User: The target is an antibiotic biosynthesis monooxygenase from Desulfobacterales, possibly one domain of a longer protein.
Target sequence: MIIVIFRMEVLVVKRKEFLQTAPVILSTASREPGCLTHNFGQDLEGENRFIVVQTWENQSGLDAYWCSDRFGTFMGTFHLLKNKPTIEIHAVSFTSGMEAIKAARSRVESMDTKSQQKPSQRSAK
Starting nanobody, numbered straight along the chain as the target is: QVQLQESGGGVVGPGGSLRLACAFSGRTSSIRAVAWFRQTPGEERDFVAAIFRSDGLTSYGDFVEGRFTITRDNAKNTVNLQMNFLKPEDTADYYCAAYARGSDGYYYWYWGQGTQVTVSS

Backbone model:
């Protein structure tokens, strides 16, 4: 699974045009082959900052989308931005939820103190 | 560049139907998407529907609720919006817009003049 995060800061004078444009151009993204989720949101800490978060099954679907005319059309909006968008791409080998927090807290409470145990006792393969 | 002409607006009773048309001229090969927006006085334009050139995918605003259909006729260089089950809340100026690549490589909306739709009780 792959997570893609776009962060965009829009020129103040272009905010109206951006809001008329980007939601429309990205509106079919969730229907792209291999796209699992697509969310477009405003950052509450900055009125001209916007975030797109997507999850993808695999790299092949994502590569096909990036090479598509639809994504090229979205890239055509970048002149509305203060700077080029920032892009984060994360390859995910596993997913967890609240149980990860509970597990971490249980490990800290372990009775097994500073013995000669090595960290590899908790390593995955 | 790209020029747009809307038609088909008018007055209709609740539950009625209208068909809007948008005709394109000029550099139509630069068009990547065509959309309809609507605007009521004192409000910002709302997204109604879009159709994409490359694959014909469509998208609709949430308030459409399956009542409108956007279609493209490539032979006539037109995009149509079939509006069914019209409600008083659908009363607005409807604008056709083409999202097209400019000579600088960036994309711009080219807007029609708008056509009024009135759903009267």
């Amino acid at each position: 699974m792959i997570i893609v995060i776009f962060r965009m800061e829009v020129l103040v004078v272009k905010r109206k045009e951006f809001l008329q444009t980007a939601p429309v151009i990205l509106s079919t993204a969730s229907r792209e082959p291999g796209c699992l989720t697509h969310n477009f949101g405003q950052d509450l800490e900055g009125e001209n900052r916007f975030i797109v978060v997507q999850t993808w099954e695999n790299q092949s679907g994502l590569d096909a989308y990036w090479c598509s005319d639809r994504f090229g059309t979205f890239m055509g909006t970048f002149h509305l931005l203060k700077n080029k968008p920032t892009i984060e791409i994360h390859a995910v080998s596993f997913t967890s939820g609240m149980e990860a927090i509970k597990a971490a807290r249980s490990r800290v409470e372990s009775m097994d103190t500073k013995s000669q145990q090595k960290p590899s006792q908790r390593s995955a393969k | 560049q790209v020029q747009l002409q809307e038609s088909g607006g008018g007055v209709v009773g609740p539950g009625g139907s209208l068909r809007l048309a948008c005709a394109f001229s000029g550099r139509t090969s630069s068009i990547r998407a065509v959309a309809w927006f609507r605007q009521t006085p004192g409000e910002e334009r709302d997204f109604v529907a879009a159709i994409f050139r490359s694959d014909g995918l469509t998208s609709y605003g949430d308030f459409v609720e399956g009542r409108f259909t956007i279609t493209r006729d490539n032979a006539k260089n037109t995009v149509n919006l079939q509006m069914n089950f019209l409600k008083p809340e659908d009363t607005a100026d409807y604008y056709c817009a083409a999202y097209a690549r400019g000579s600088d490589g960036y994309y711009y909306w080219y807007w029609g003049q708008g056509t009024q739709v009135t759903v009267s009780s």
Structures and outcomes alike, everything said here about binding rests on computational prediction, not on measurement. How would Phe52Pro/Leu57Phe/Tyr107Glu change the binder's engagement with the target?

Reply: The parent sequence here is the starting nanobody. Its Phe52 and Leu57 sit in CDR2, where Phe52 packs against the target's Ile25 and Thr28, and Leu57 against Thr28 as well. Tyr107, in CDR3, lies against the target's Gly76. The mutant is predicted to weaken engagement, and by a large margin. The model finds no trustworthy placement for it, so its new contacts can't be read. Two of the replacements remove an aromatic ring from the interface, which may contribute, but three changes made together can't be told apart. The parent sequence stays as it was.

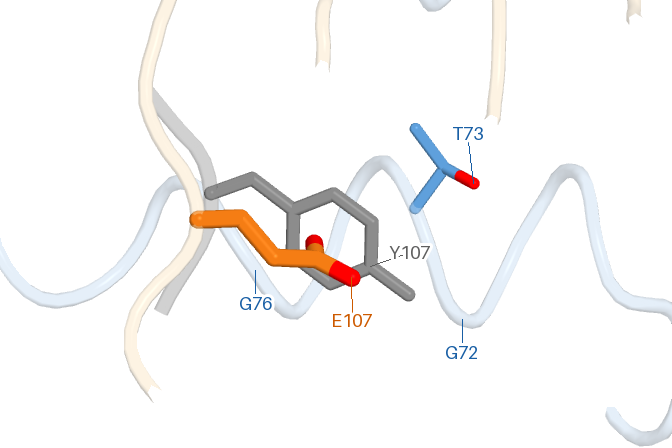
Tyr107Glu near the target's Gly72, Thr73 and Gly76, with the old side chain in gray, the new one in orange, the target's residues in blue, and the mutant laid onto the parent's pose. In every panel, a dashed line is a polar contact in that particular model; the discussion ignores those that don't recur across predictions.

User: If the binder carried Ala35Phe/Thr58Asn/Tyr99Trp, would its binding to the target get stronger?

Reply: Ala35 in CDR1 only grazes the target's Val24. Thr58 in CDR2 uses its backbone to hydrogen-bond with the target's Arg31, and Tyr99 in CDR3 packs against Thr21, Ile25 and Thr73. No, binding is predicted to weaken instead. Again the model doesn't settle on a reliable pose, so there are no new contacts to describe. Phe35 and Trp99 are both larger than the residues they replace and might crowd the interface, but nothing here isolates either one. The parent sequence is still the starting nanobody.

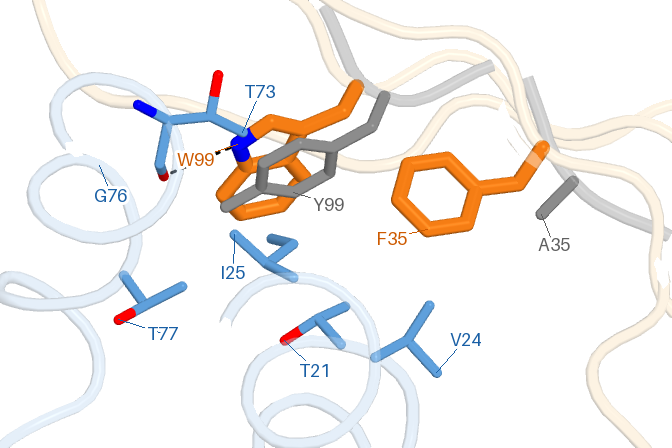
Tyr99Trp and Ala35Phe, with the target's Thr21, Val24, Ile25, Thr73, Gly76 and Thr77.

User: How does the Ala33Val variant stack up against the parent sequence on binding?

Reply: Ala33 is in CDR1 and makes no steady contact with the target. The mutant is predicted to come out far ahead. Val33 now packs against the target's Ile25. The likely reason is simple: a larger nonpolar side chain reaches a nonpolar neighbor that alanine left untouched. As this is a single replacement, the predicted gain belongs to it alone. Ala33Val is carried forward into the parent sequence.

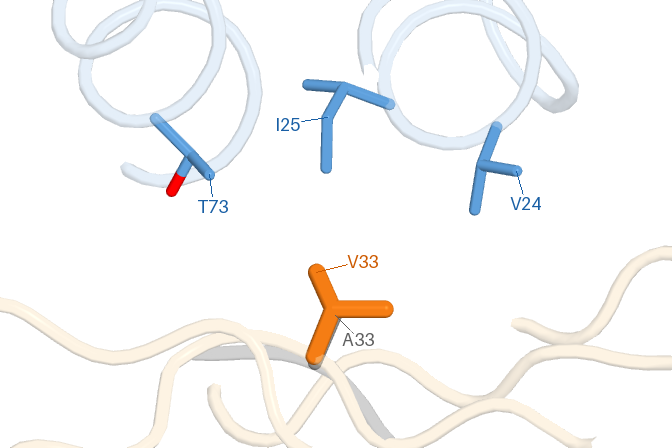
Ala33Val beside the target's Val24, Ile25 and Thr73.

User: Is Trp109Phe likely to make the binder stickier toward the target?

Reply: Trp109, in CDR3, both packs against the target's Thr21 and hydrogen-bonds to it. The mutant is predicted to be less sticky. Phe109 still packs on Thr21, but the hydrogen bond is gone, and phenylalanine's side chain has no group that could restore it. That may be the cost, though there are gains elsewhere: the side chain of the binder's Tyr99 hydrogen-bonds to the backbone of the target's Gly76 and Thr77, and Tyr107 makes a backbone hydrogen bond to His79. In the prediction, these don't make up the difference. Trp109 stays.

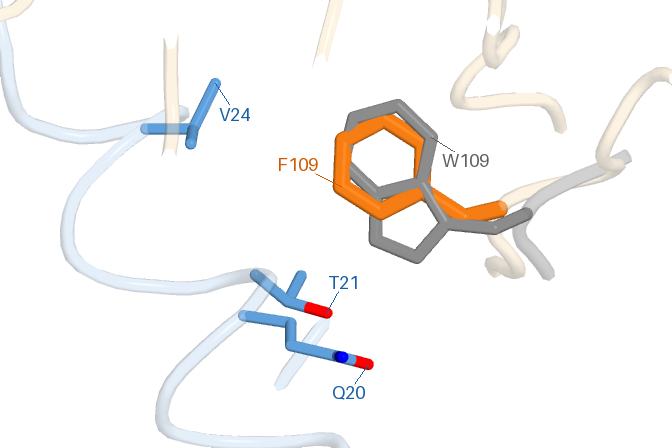
Trp109Phe beside the target's Gln20, Thr21 and Val24.

User: How would Phe52Val/Asp55Tyr change engagement with the target?

Reply: Both positions are in CDR2. Phe52 packs against the target's Ile25, Thr28 and Arg70, while Asp55 packs on Arg70 and forms a salt bridge with it. The mutant is predicted to weaken engagement greatly. The whole pose shifts. Val52 keeps only Thr28, and Tyr55 rests on Arg31, leaving the salt bridge broken. The binder's Phe37 gains Thr21, Phe47 trades Val24 for Gln20, and Asp46 forms a salt bridge with Lys16, but Val33 loses Ile25 and Ser54 loses Asp69. The pair gives up both an aromatic ring and a negative charge facing Arg70; either loss could matter, and this mutant can't separate them. The parent sequence is unchanged.

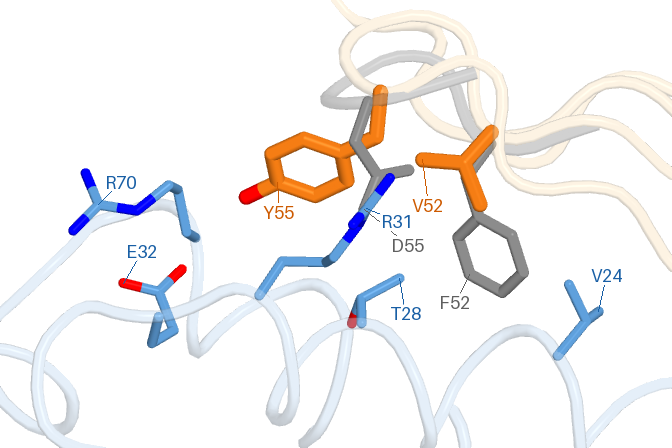
Phe52Val and Asp55Tyr with the target's Val24, Thr28, Arg31, Glu32 and Arg70, the parent binder laid onto the mutant's pose.

User: And with Phe52Leu alone, would binding get stronger?

Reply: The residue being replaced is the same Phe52, packed on the target's Ile25, Thr28 and Arg70. No, the prediction is much weaker binding. The model offers no dependable pose, so leucine's contacts remain unknown. Here, though, only one residue changes, so the predicted loss can be pinned to position 52. Leucine is nonpolar like phenylalanine but smaller and not aromatic, which suggests that greasiness alone isn't enough at this spot. Phe52 is kept.

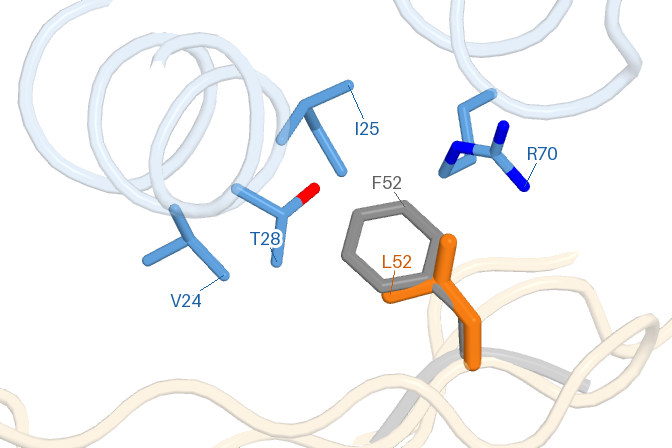
Phe52Leu beside the target's Val24, Ile25, Thr28 and Arg70, with the mutant laid onto the parent's pose.

User: How does Phe52Leu/Leu57Phe, which puts a ring at position 57 instead, compare with the parent sequence?

Reply: Phe52 has the contacts just described, and Leu57 packs against the target's Thr28 and Arg70. The mutant is predicted to fall far behind. Once more its placement is too uncertain to give new contacts. An aromatic ring at 57 evidently doesn't rescue the loss of the one at 52 in the prediction, perhaps because the two side chains meet different parts of the target. What Leu57Phe would do by itself stays unknown. Neither replacement is kept.

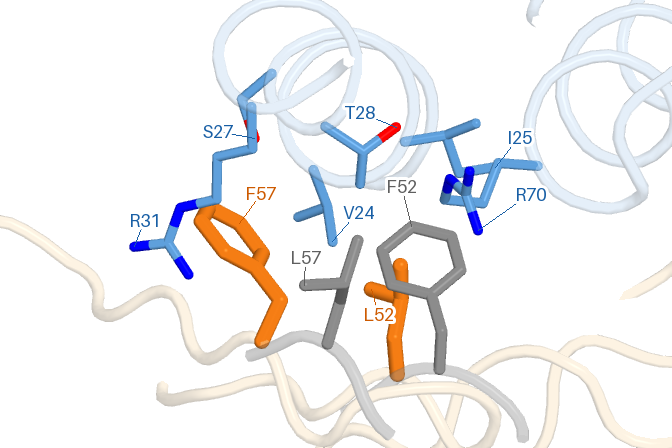
Phe52Leu and Leu57Phe with the target's Val24, Ile25, Ser27, Thr28, Arg31 and Arg70.

User: Is Phe52Met likely to make the binder stickier?

Reply: This replaces the same ring on Ile25, Thr28 and Arg70. The mutant is predicted to be much less sticky. Met52 still packs against the target's Ile25 but no longer holds Thr28 or Arg70. Methionine is long and nonpolar, yet it lacks a flat aromatic face, and that is the plausible shortfall, in line with the leucine result. The parent sequence still has Phe52.

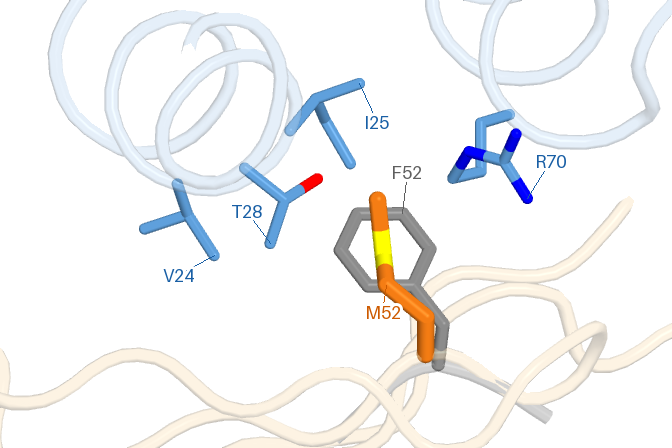
Phe52Met beside the target's Val24, Ile25, Thr28 and Arg70.

User: How would Phe52Trp change engagement?

Reply: The starting contacts are again the target's Ile25, Thr28 and Arg70. The mutant is predicted to strengthen engagement, a plain gain. Trp52 packs against Ile25, Arg70 and also Thr73, and it hydrogen-bonds to Thr28. The binder's Tyr107 picks up Thr73 too, while Ser54 lets go of Asp69. Tryptophan keeps the aromatic character, adds surface and can hydrogen-bond, which probably explains its advantage. Phe52Trp joins Ala33Val in the parent sequence.

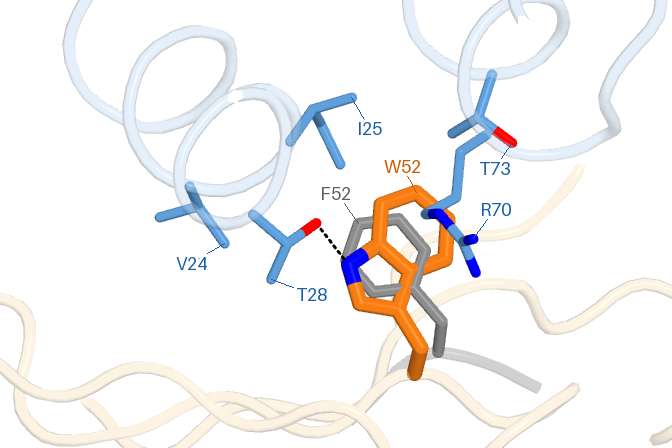
Phe52Trp beside the target's Val24, Ile25, Thr28, Arg70 and Thr73.

User: If the binder carried Tyr99Ile/Tyr107Pro, would its binding get stronger?

Reply: Both tyrosines are in CDR3. Tyr99 packs against the target's Thr21, Ile25 and Thr73, and Tyr107 against Thr73 and Gly76. Yes, binding is predicted to get stronger. Ile99 now packs on Val24 and Ile25, and Pro107 on Thr21, Gly76 and Thr77. The binder's Trp52 also gains packing on Thr28, and Ser59 on Ser27. There are losses as well: Val33 leaves Ile25, Trp111 leaves Gln20, and the salt bridge between the binder's Glu44 and the target's Lys16 disappears. A nonpolar isoleucine suits the nonpolar Val24 and Ile25, a likely part of the gain, but the two replacements can't be credited separately. Both are carried forward.

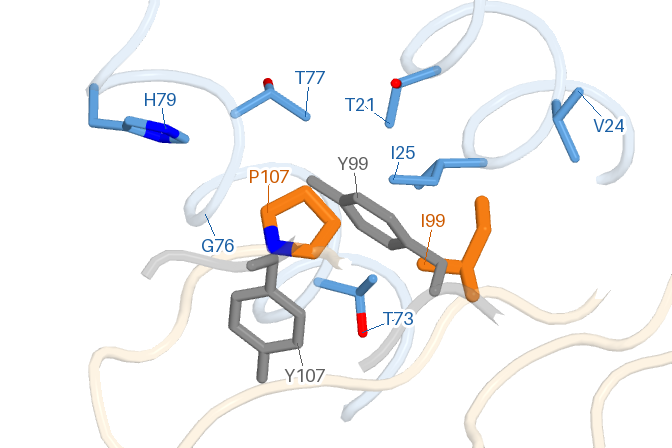
Tyr99Ile and Tyr107Pro with the target's Thr21, Val24, Ile25, Thr73, Gly76, Thr77 and His79.

User: How does Gly105Tyr stack up against the parent sequence?

Reply: Gly105, in CDR3, does no more than brush the target's Gly76. The mutant is predicted to be roughly level. Tyr105 is much bigger, yet it makes only marginal contact with Gly76 and His79, which may be why little changes. Around it, the binder's Arg32 exchanges its salt bridge with Asp69 for packing on Thr73, and Asp104 packs on His79 and gives it a backbone hydrogen bond. With no predicted advantage, Gly105 stays.

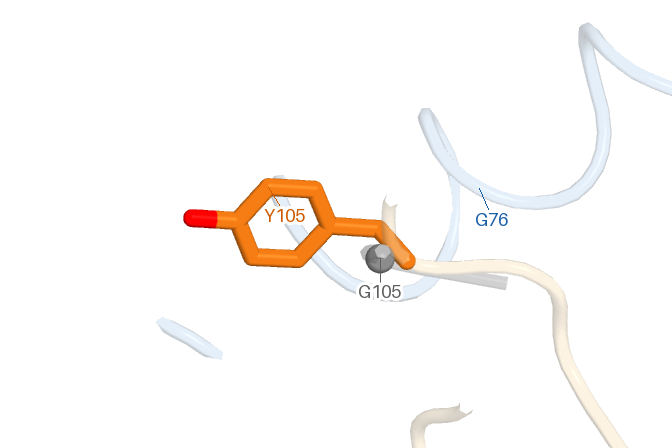
Gly105Tyr beside the target's Gly76.

User: Is Trp52Glu likely to make the binder stickier, with Arg70 so close?

Reply: Trp52 packs against the target's Ile25, Thr28, Arg70 and Thr73, and hydrogen-bonds to Thr28. The mutant is predicted to be less sticky. Glu52 does form a salt bridge with Arg70, and it keeps a hydrogen bond to Thr28, but the packing on Ile25 and Thr73 is gone. Elsewhere, Arg32 again swaps Asp69 for Thr73, Asp104 gains a backbone hydrogen bond to His79, and Tyr106 gains a hydrogen bond to Lys14. The new charge pair probably can't make up for the lost aromatic surface. Trp52 remains in the parent sequence.

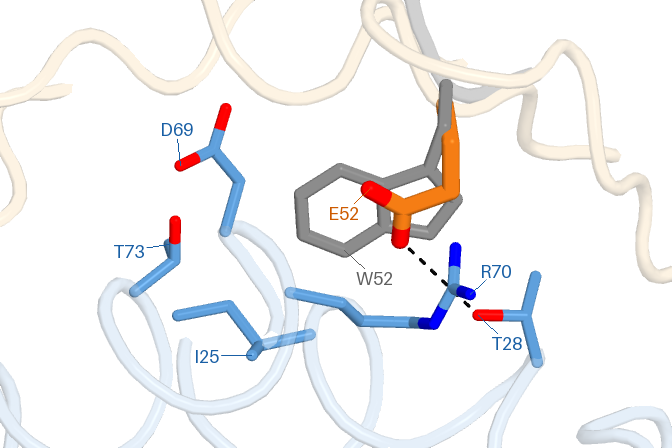
Trp52Glu beside the target's Ile25, Thr28, Asp69, Arg70 and Thr73.

User: How would Arg53Gly change engagement?

Reply: Arg53 is in CDR2, next to Trp52, but makes no steady contact with the target. The mutant is predicted to leave engagement about unchanged. Gly53 touches nothing on the target either, which fits the flat result: a side chain that isn't used can be removed at little predicted cost. The replacement isn't carried forward.

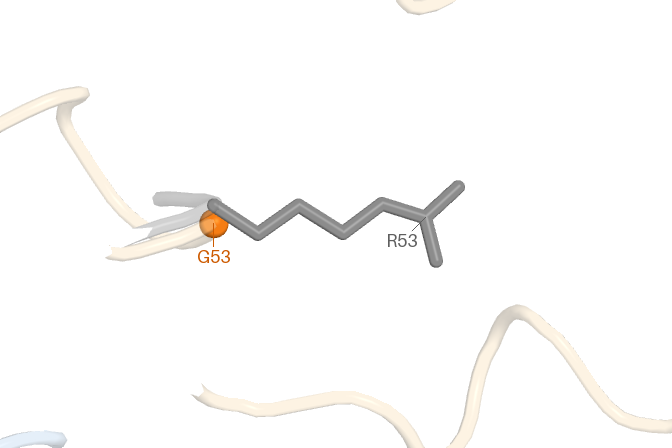
Arg53Gly, with no target residue close enough to be drawn.

User: Would binding get stronger with Arg32Ser/Asp55Glu/Tyr106Arg?

Reply: Arg32 in CDR1 forms a salt bridge with the target's Asp69, Asp55 in CDR2 forms one with Arg70, and Tyr106 in CDR3 packs on His79. No, binding is predicted to stay about the same. Ser32 hydrogen-bonds to Thr73 instead, Glu55 keeps the salt bridge to Arg70, and Arg106 still packs on His79. The binder's Arg101 gains Thr73 and Pro107 gains Ile25, while Leu57 loses Arg31. Glutamate has the same charge as aspartate, so its keeping the bridge is no surprise, but small effects from the three replacements could be cancelling out. None is kept.

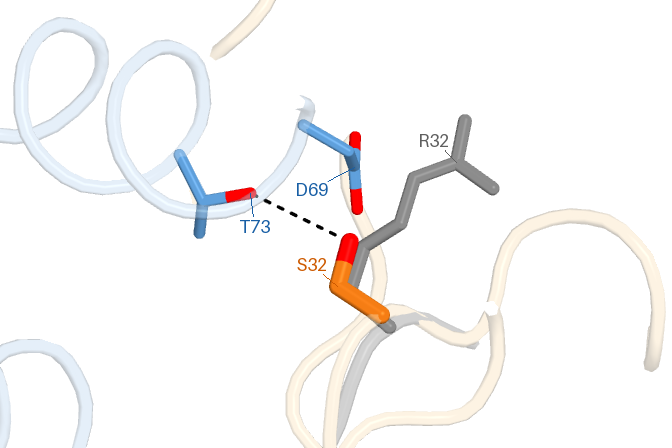
Arg32Ser beside the target's Asp69 and Thr73.

User: How does Asp55Asn/Thr58Ser/Ser59Leu compare with the parent sequence?

Reply: All three positions are in CDR2. Asp55 holds its salt bridge with the target's Arg70. Thr58 hydrogen-bonds to Arg31, partly through its backbone. Ser59 hydrogen-bonds to Ser27 and packs on Ser27 and Thr28. The mutant is predicted to be far behind. No reliable pose emerges, so its contacts can't be followed. Asparagine has no charge to offer Arg70, and leucine's side chain can't hydrogen-bond to Ser27; either could hurt, though the mutant doesn't show which does. The parent sequence is unchanged.

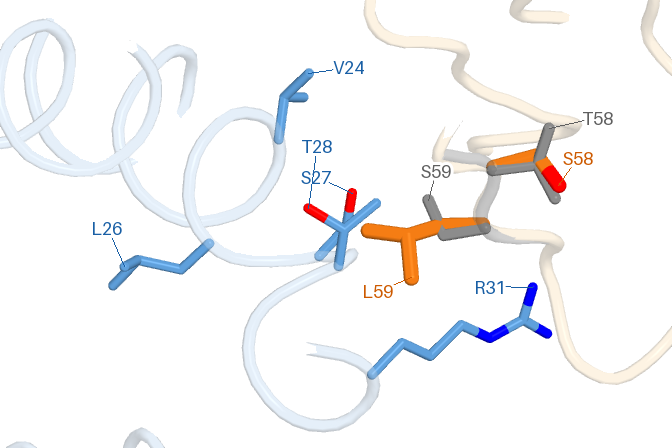
Ser59Leu and Thr58Ser with the target's Val24, Leu26, Ser27, Thr28 and Arg31, the mutant laid onto the parent's pose.

User: Is Arg32Lys/Arg101Ser/Trp109Phe likely to be stickier?

Reply: Arg32 has its salt bridge with the target's Asp69. Arg101, in CDR3, only skims Asp69, Gly72 and Thr73. Trp109 packs on Gln20, Thr21 and Val24 and hydrogen-bonds to Thr21. The mutant is predicted to be stickier, a plain gain. Lys32 keeps the salt bridge and adds packing on Asp69 and Thr73, Ser101 barely meets Thr73, and Phe109 keeps Gln20 and Thr21 but loses Val24 and the hydrogen bond. The binder's Val33 now packs on Val24, Ile99 adds Thr21, and Asp104 makes a backbone hydrogen bond to His79. Lysine preserves the positive charge facing Asp69, which may help, but no single replacement can be credited. Trp109Phe alone was predicted to be worse in an earlier parent sequence, so its effect may depend on its neighbors. All three are carried forward.

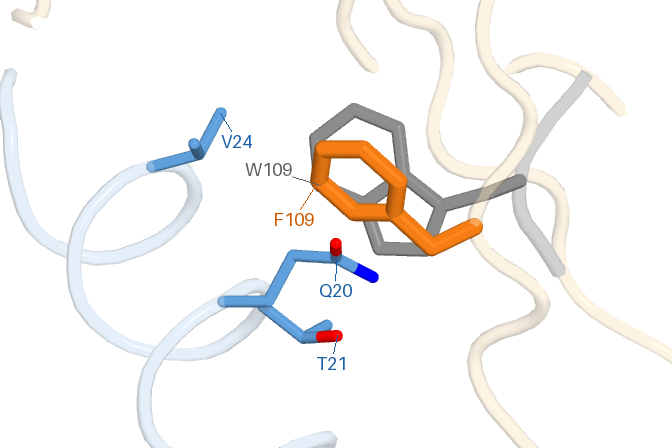
Trp109Phe beside the target's Gln20, Thr21 and Val24.

User: How would Ser54Gln change engagement?

Reply: Ser54, in CDR2, lies at the edge of contact with the target's Asp69 and Arg70. The mutant is predicted to leave engagement about where it was. Gln54 does pack on Asp69, but it is uncharged and forms no salt bridge there, so the added contact may be worth little. Ser54 stays.

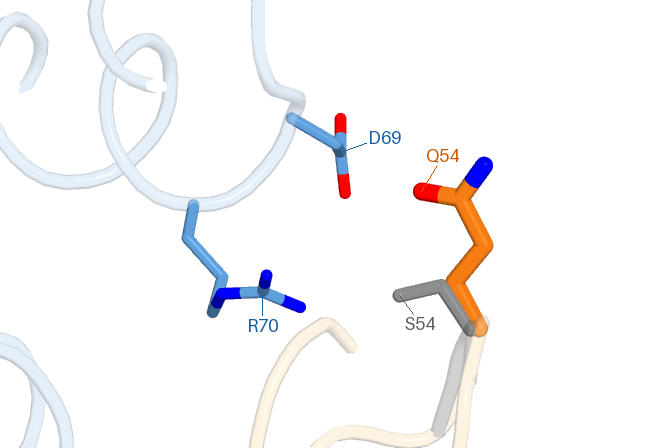
Ser54Gln beside the target's Asp69 and Arg70.

User: If the binder carried Pro107Ser/Phe109Trp, would binding get stronger?

Reply: Pro107 packs against the target's Thr21, Gly76 and Thr77, and Phe109 against Gln20 and Thr21. No, binding is predicted to weaken. Ser107 hydrogen-bonds through its side chain to the backbone of Thr73, pairs backbone to backbone with Gly76 and packs on Gly76. Trp109 regains Val24 and the hydrogen bond to Thr21, and Phe47 gains Val24. Against that, Val33 loses Val24, and Ile99 loses both Thr21 and Val24. Lost nonpolar packing may outweigh the new hydrogen bonds, but the contacts don't settle the matter, nor do they say which replacement is responsible. The parent sequence stands.

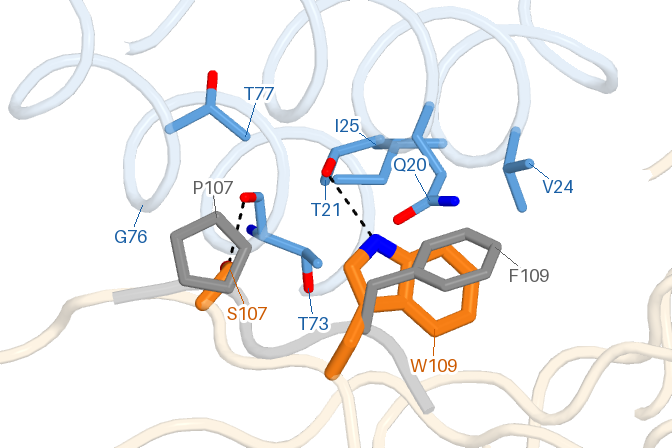
Pro107Ser and Phe109Trp with the target's Gln20, Thr21, Val24, Ile25, Thr73, Gly76 and Thr77.

User: Which sequence is the overall best, then?

Reply: It is the parent sequence as it now stands, with Arg32Lys, Ala33Val, Phe52Trp, Tyr99Ile, Arg101Ser, Tyr107Pro and Trp109Phe. It is predicted to bind far better than the starting nanobody, with a confidently modelled interface.
Final sequence: QVQLQESGGGVVGPGGSLRLACAFSGRTSSIKVVAWFRQTPGEERDFVAAIWRSDGLTSYGDFVEGRFTITRDNAKNTVNLQMNFLKPEDTADYYCAAIASGSDGYPYFYWGQGTQVTVSS

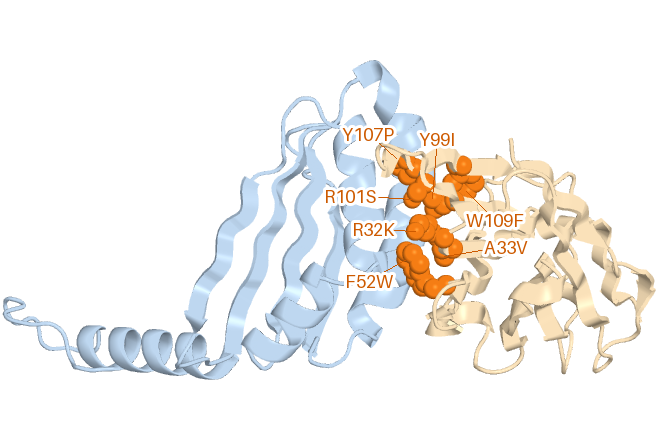
The whole final complex, with the target in pale blue, the binder in pale orange, and the side chains that differ from the start as orange spheres.

User: What does this target want from a binder?

Reply: The predictions favor a nonpolar, partly aromatic center with charges placed around it. Position 52 carries the clearest lesson: it wants a large aromatic side chain over the target's Ile25, Thr28, Arg70 and Thr73. Tryptophan is predicted to beat phenylalanine, while leucine, methionine and glutamate each lose when tried alone. Position 33 favors valine over alanine, giving nonpolar contact with Ile25 or Val24.

In CDR3, isoleucine at 99 and proline at 107 suit the patch formed by Thr21, Val24, Ile25, Gly76 and Thr77, though they arrived together. At 109 an aromatic residue packs on Gln20 and Thr21, and whether tryptophan or phenylalanine is better seems to depend on the surroundings.

Around this center, charge should match charge. An acid at 55 faces Arg70, and both mutants that removed it are predicted to do far worse, though other replacements came along each time. A positive residue at 32 can pair with Asp69, but serine there was tolerated as part of a combination. Thr58 and Ser59 are best left alone, since they hydrogen-bond to Arg31 and Ser27, and the one mutant that changed both did badly. Positions 53, 54 and 105 look permissive, so changes there promise little. Above all, avoid trading the ring at 52 for a smaller, flexible or charged side chain.